Engineer: Which surface of the target does this binder cover?

Analyst: A mostly helical face of 2-hydroxychromene-2-carboxylate isomerase from Oceanospirillaceae, where hydrophobic side chains lie among charged ones. Every structure and binding outcome here is predicted from a model, not measured.

Engineer: The target sequence is: MSKKQIDFFYDIVSPYSYLAAVQMEDLEKSTGAEVIWRPIFLAGLMRNTGNQPPQELPARKHYFFEQDLPRMASYLQVPYTKPETFPDNTATLMRALLSITDGRLRAEKSLALYELYWGEGQSVTTEEVMLSLLGEEAMNFAQSPEGKQALIESTQEATNRGAYGAPTLFVDDQMFFGCDRVLQLKHYLKLCKDA

The starting binder, a nanobody numbered sequentially, is: QVKLEESGGGSVQAGGSLRLSCAASGHGYIPIGMGWFRQVPGKEREGVARILKSGGFTWYADSVRDRFTISQDNAKNTVYLQMNSLKLEDTAIYYCTLEGLLLSGPPVVVDVWGQGTQVTVSS

Predicted structure:
Amino acid sequence: MSKKQIDFFYDIVSPYSYLAAVQMEDLEKSTGAEVIWRPIFLAGLMRNTGNQPPQELPARKHYFFEQDLPRMASYLQVPYTKPETFPDNTATLMRALLSITDGRLRAEKSLALYELYWGEGQSVTTEEVMLSLLGEEAMNFAQSPEGKQALIESTQEATNRGAYGAPTLFVDDQMFFGCDRVLQLKHYLKLCKDA
Amino acid sequence: QVKLEESGGGSVQAGGSLRLSCAASGHGYIPIGMGWFRQVPGKEREGVARILKSGGFTWYADSVRDRFTISQDNAKNTVYLQMNSLKLEDTAIYYCTLEGLLLSGPPVVVDVWGQGTQVTVSS
């Protein structure tokens, strides 16, 4: 029987996509599904769908950054430190990640970036960090017309499938939005096996 | 000023087991992950296993998958490689590695290498 594939659409700039990302290895191990890591450009996705970032409203910004994110990180037992540089422009970074075609390596590099950016509050969009972590080939791709087009196409695919933010996960025809929906996705896959 | 202290190498007969340890110390960096490479003389180094400091991601070379297990003790800043069902072709110098963000000057990600420990598997 073929393994189920979960499309995980993410952008390093999203703190909730960090909290989803740290759950992905356990998701694979507990369900047997394969997670496909799908870089997108969140700012572009939100523009395509008319969604607004949380920092646009002071009450929403306070709730998310001061209460919900620290509580979720504590629950998941991962560090959380909001970067002083937030929000960084992650377009080049996400293009570079698309150049990494080996799925395990892409996941590893993405998690390293998340741990630095959201775990430790370190900027990850400087040339020195990106080059030293991702390498020259990835950076050349990120600056190429092909790299720019690849991120546009990945972001448009997410939009066309119904995504309006990050993180968004798809399996079969089901969409799960938010880091707090991974448990529901596990349950869905359990029901599919039992049926 | 990162230092890696490796231990656990030696000689063993085929089918046997060894456990490598690597402890990281020092300051001025943020650890990202640790792992092991190996080198057979005259050949290029190859990755063996890696683990991110969060413990949420592990990677193994195909040649060692299901025989080797990487783990860590974050309280001791130590990573372990349990090597089971050892084969003649596992004979190599095993290098502990640490990937980290250096904070002196402009931040940059670097790899730090241990001195290596010999693993010899005999028939």

In which direction does F57L/L103P/P107G shift predicted affinity? The binder's F57, in CDR2, rests against target R104, A107, E108 and L111. In CDR3, L103 grazes target Q122, and P107 grazes E128 and V129.

Analyst: Sharply downward, by prediction, with no reliable docking. Leucine may cover the helix less well than a ring, and moving a proline could reshape CDR3.

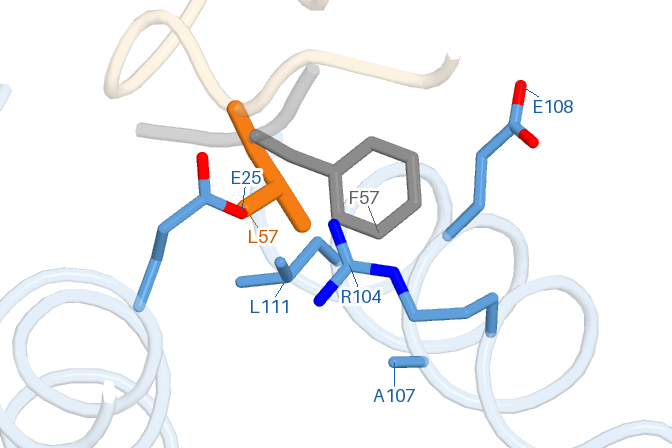
F57L on the earlier pose near target R104, E108 and L111, with the old side chain gray, the new orange and the target blue. Throughout, dashed lines are the polar contacts of just the one model drawn; the discussion ignores those that don't recur across predictions.

Engineer: Is G56D/P107F predicted to bind more tightly or loosely than the working design, still our starting sequence? G56 in CDR2 skims target E25, as P107 does E128 and V129.

Analyst: Far more loosely, the model suggests, and its placement is uncertain. Aspartate might repel E25, or CDR3 might need proline's rigidity.

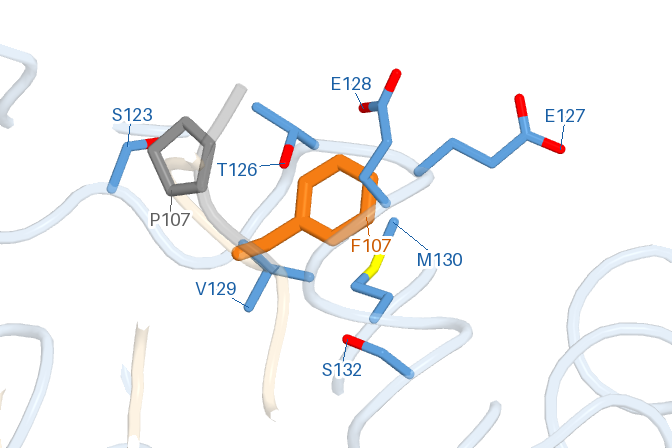
P107F on the earlier pose, near target E128 and V129.

Engineer: Is L52N/K53R expected to retain less affinity? In CDR2, L52 lies against target L111 and E115, and K53 brushes E115.

Analyst: Yes, much less is predicted, and no dependable pose emerges. Arginine keeps the charge, so I suspect polar asparagine beside the target's leucine.

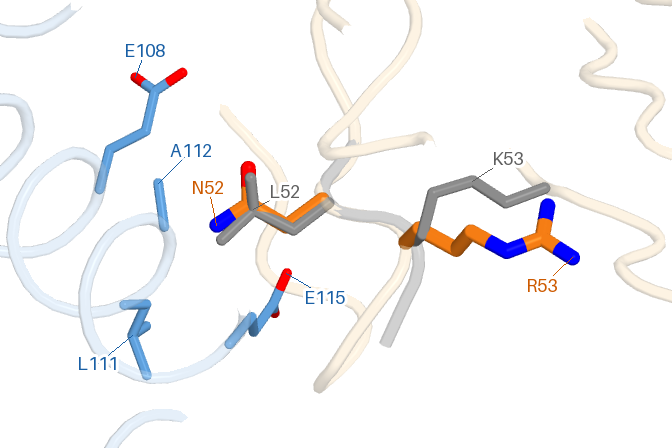
L52N/K53R on the earlier pose, near target L111 and E115.

Engineer: How does I32N/L103G alter recognition? I32 in CDR1 sits on target A112 and L116, while L103 just reaches Q122.

Analyst: Predicted recognition worsens greatly, with no settled docking. Asparagine probably suits that nonpolar patch poorly, and glycine could loosen CDR3.

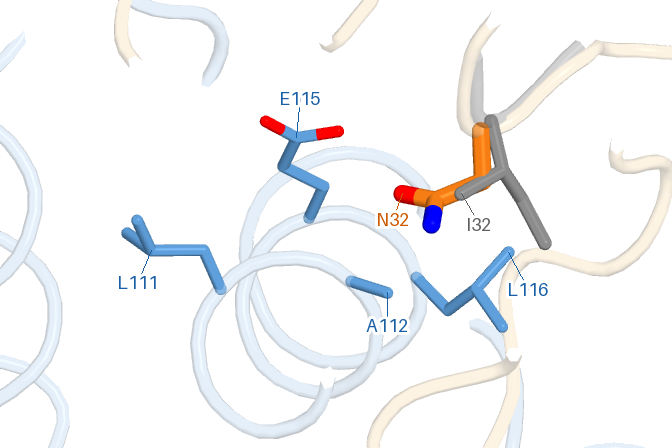
I32N on the earlier pose, near target A112 and L116.

Engineer: Is modelled binding worse or better with F57Y/V109L? F57 covers the target helix from R104 to L111. The binder's V109, in CDR3, touches target S132 and L133 and hydrogen-bonds to S132 through its backbone.

Analyst: Much worse in the prediction, which cannot place it reliably. Both changes look mild, but the added hydroxyl or leucine's different branching may fit badly.

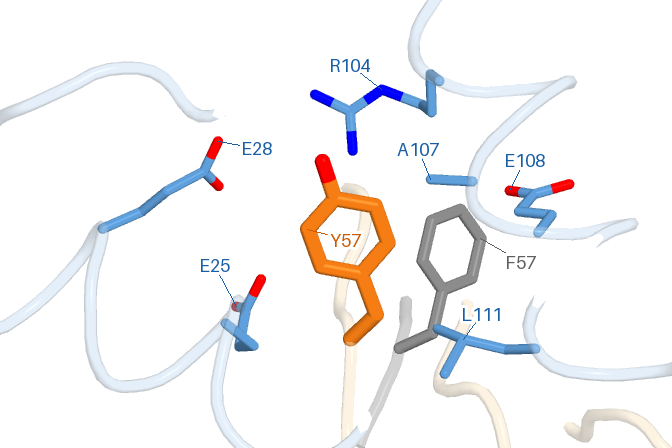
F57Y near target E25, R104 and E108.

Engineer: Which way does F57Q/L101A move computed affinity? Besides that ring, it replaces CDR3's L101, which leans on target L116 and Q122.

Analyst: Steeply down, by prediction, without a trustworthy pose. Both mutations remove hydrophobic surface, a plausible cause.

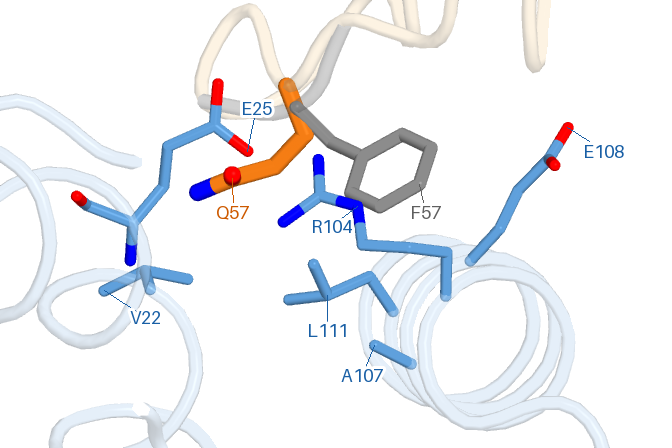
F57Q on the earlier pose, near target A107 and L111.

Engineer: Is K53S/W59F/V109T predicted to be tighter or looser? K53 skims target E115, W59 in CDR2 skims R104, and V109 meets S132 and L133.

Analyst: Looser, as modelled. S53 still skims E115, F59 meets E108, and T109 adds hydrogen bonds to S132 and L133. However, the binder's F57 leaves target R104 and E108 for V22, and its S54 loses a hydrogen bond to E115 while G55 gains one. This CDR2 rearrangement may outweigh the new bonds.

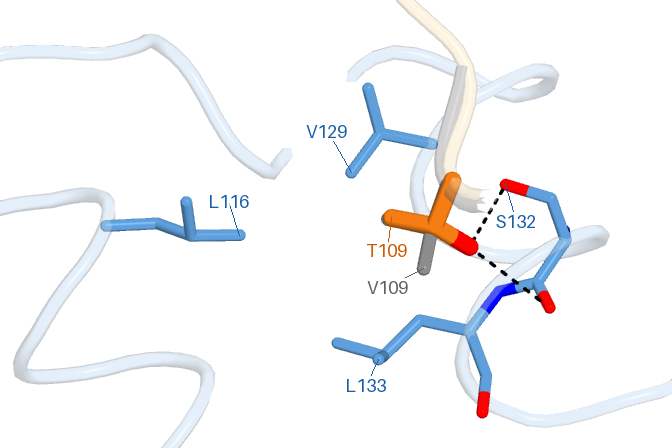
V109T near target S132 and L133.

Engineer: Does I30A/R50Y retain less predicted affinity? I30 in CDR1 contacts target E120 and Q122, and R50 in CDR2 forms a salt bridge with E108.

Analyst: Yes, far less is expected, and the docking is unresolved. Tyrosine cannot supply the positive charge and alanine has little reach, so either could be responsible.

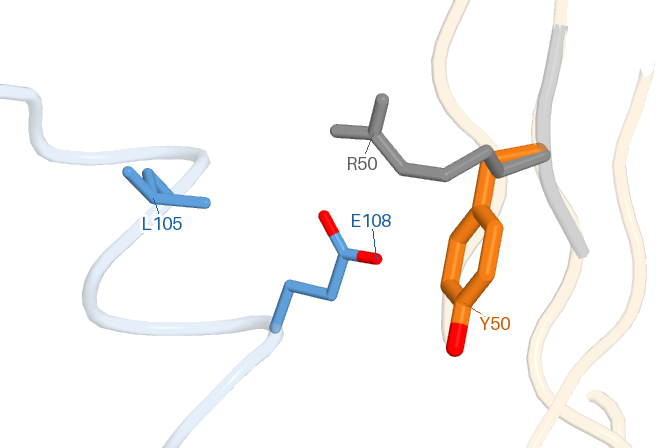
R50Y on the earlier pose, near target L105 and E108.

Engineer: What does G56R/V109I do to recognition? G56 lightly touches target E25, and V109 rests on S132 and L133.

Analyst: Predicted recognition improves, making this the working design. R56 lies against target V22 and hydrogen-bonds to the backbones of V22 and L76, while I109 keeps valine's contacts. Arginine's reach may help, though neither mutation is tested alone.

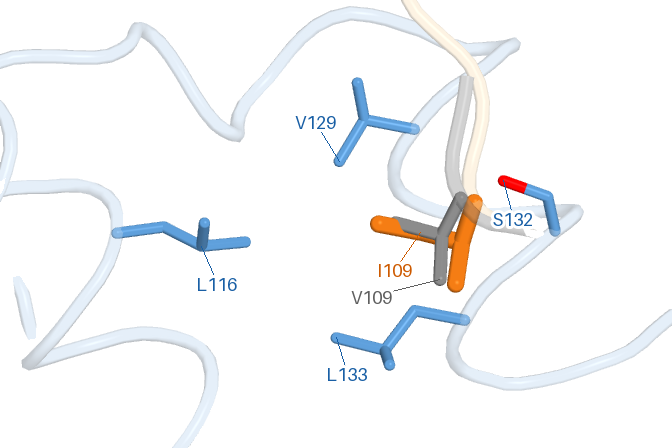
V109I near target V129, S132 and L133.

Engineer: Is R56M/L103Y/P107R worse or better? R56 makes those backbone bonds, L103 grazes target Q122, and P107 grazes E128 and V129.

Analyst: Far worse, computationally, and the binder shifts. M56 keeps only the V22 packing, Y103 finds no stable partner, and R107 hydrogen-bonds to target Q122. The binder's P106 also leaves E128, so a reshaped CDR3 may contribute.

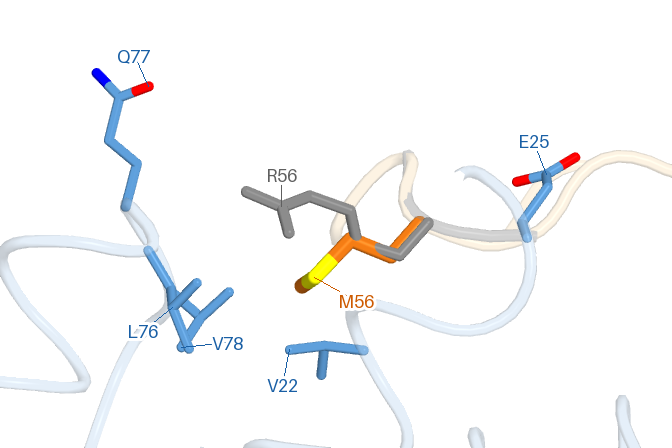
R56M near target V22 and L76.

Engineer: Where does R56V/E99D send modelled affinity? R56 bonds to target V22 and L76, and CDR3's E99 forms a salt bridge with target K109.

Analyst: Neither way; predicted affinity is about unchanged, and the working design stays. V56 nestles against target V22 and L111, while D99 has no lasting contact. Apparently the salt bridge is dispensable, and packing may compensate for arginine's hydrogen bonds.

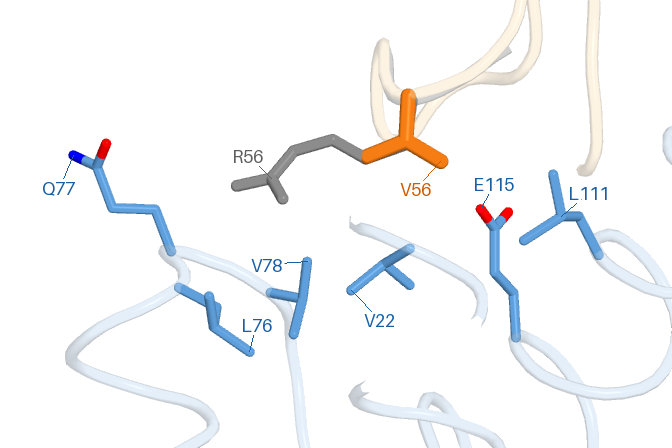
R56V near target V22 and L111.

Engineer: Is G33F/V110I expected to tighten or loosen binding? Neither G33 in CDR1 nor V110 in CDR3 touches the target consistently.

Analyst: It loosens predicted binding. F33 reaches target E108 and R56 gains V78, while I110 stays clear. But the binder's L52 loses target L111 and its F57 loses A107, suggesting that the new ring crowds CDR2.

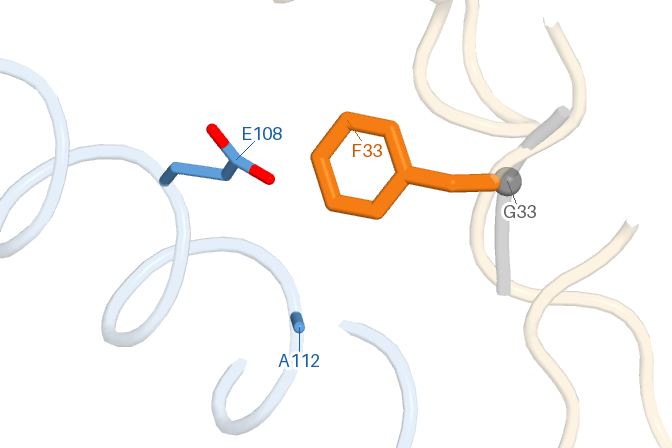
G33F near target E108 and A112.

Engineer: Does S54E/T58P retain less computed affinity? In CDR2, S54 hydrogen-bonds to target E115. T58 bonds through its backbone to E25 and R104, and through its side chain to E25.

Analyst: Yes, much less by prediction, in a different pose. E54 has no stable partner, and P58 merely brushes target N140 and Q143. Glutamate probably repels E115, and proline lacks both threonine's hydroxyl and its backbone hydrogen.

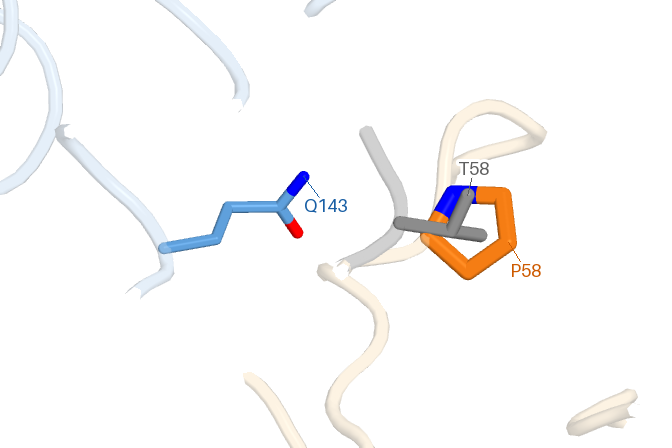
T58P near target Q143, with the old binder laid onto the new pose.

Engineer: How does R50K/F57N affect recognition? R50 pairs with target E108, and F57 covers R104, A107, E108 and L111.

Analyst: Modelled recognition deteriorates severely, leaving no credible pose. Lysine keeps the charge but has less reach, and asparagine gives up the ring; either might matter.

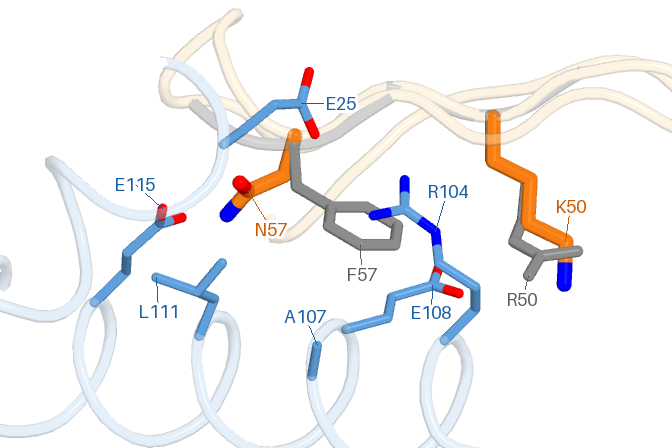
R50K/F57N on the earlier pose, near target E108 and L111.

Engineer: Is predicted binding worse or better with E99N/G100F/L103K in CDR3? E99 pairs with target K109, G100 has no regular contact, and L103 grazes Q122.

Analyst: Better, by prediction, so all three are carried forward. K103 lies along target Q122 and hydrogen-bonds to it, and the binder's I109 gains V129. N99 only brushes L133, and F100 still lacks a partner. Lysine's long, polar-tipped chain plausibly suits Q122, but the credit cannot be divided.

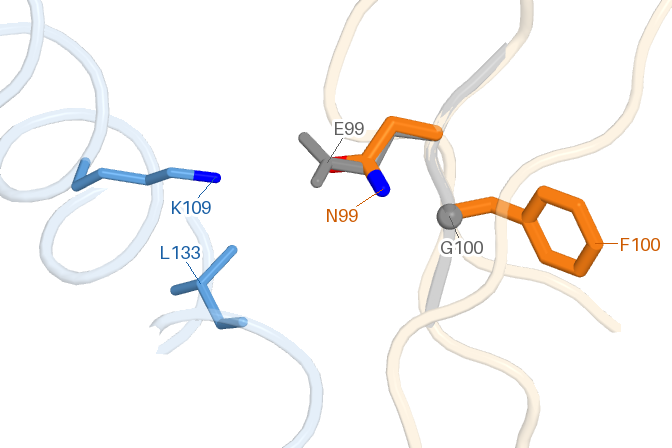
E99N/G100F near target K109 and L133.

Engineer: Which design is best overall?

Analyst: That one, carrying G56R/E99N/G100F/L103K/V109I. It is predicted to bind far better than the start, with a confidently modelled interface: QVKLEESGGGSVQAGGSLRLSCAASGHGYIPIGMGWFRQVPGKEREGVARILKSGRFTWYADSVRDRFTISQDNAKNTVYLQMNSLKLEDTAIYYCTLNFLLKSGPPVIVDVWGQGTQVTVSS

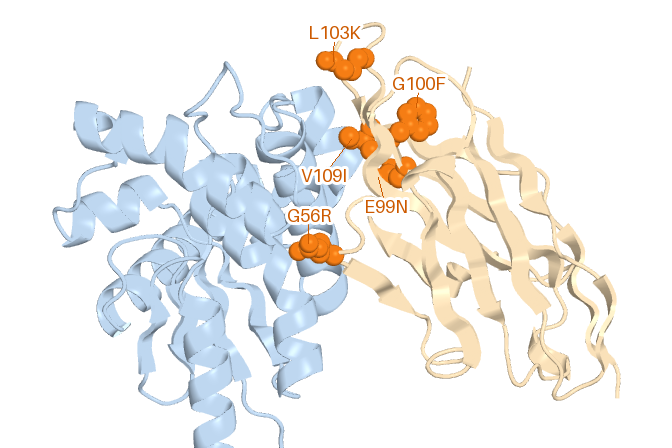
The final complex, with the target pale blue, the binder pale orange and the changed side chains as orange spheres.

Engineer: So what does this target want from a binder?

Analyst: The predictions favor hydrophobic packing edged by polar contacts. The binder's F57 and L52 cover the target around L111, I32 and L101 meet L116, I30 meets E120 and Q122, and I109 covers V129, S132 and L133. Positive R50 and K53 pair with target E108 and E120, while the hydroxyls of S54 and T58 bond to E115 and E25. Binder position 56 appears to accept arginine or valine against target V22, and lysine at 103 suits Q122.

They disfavor replacing F57 or P107, making the hydrophobic contacts smaller or polar, putting acids at 54 or 56, and adding proline at 58 or bulk at 33. Because the mutations come in groups, each preference remains an inference.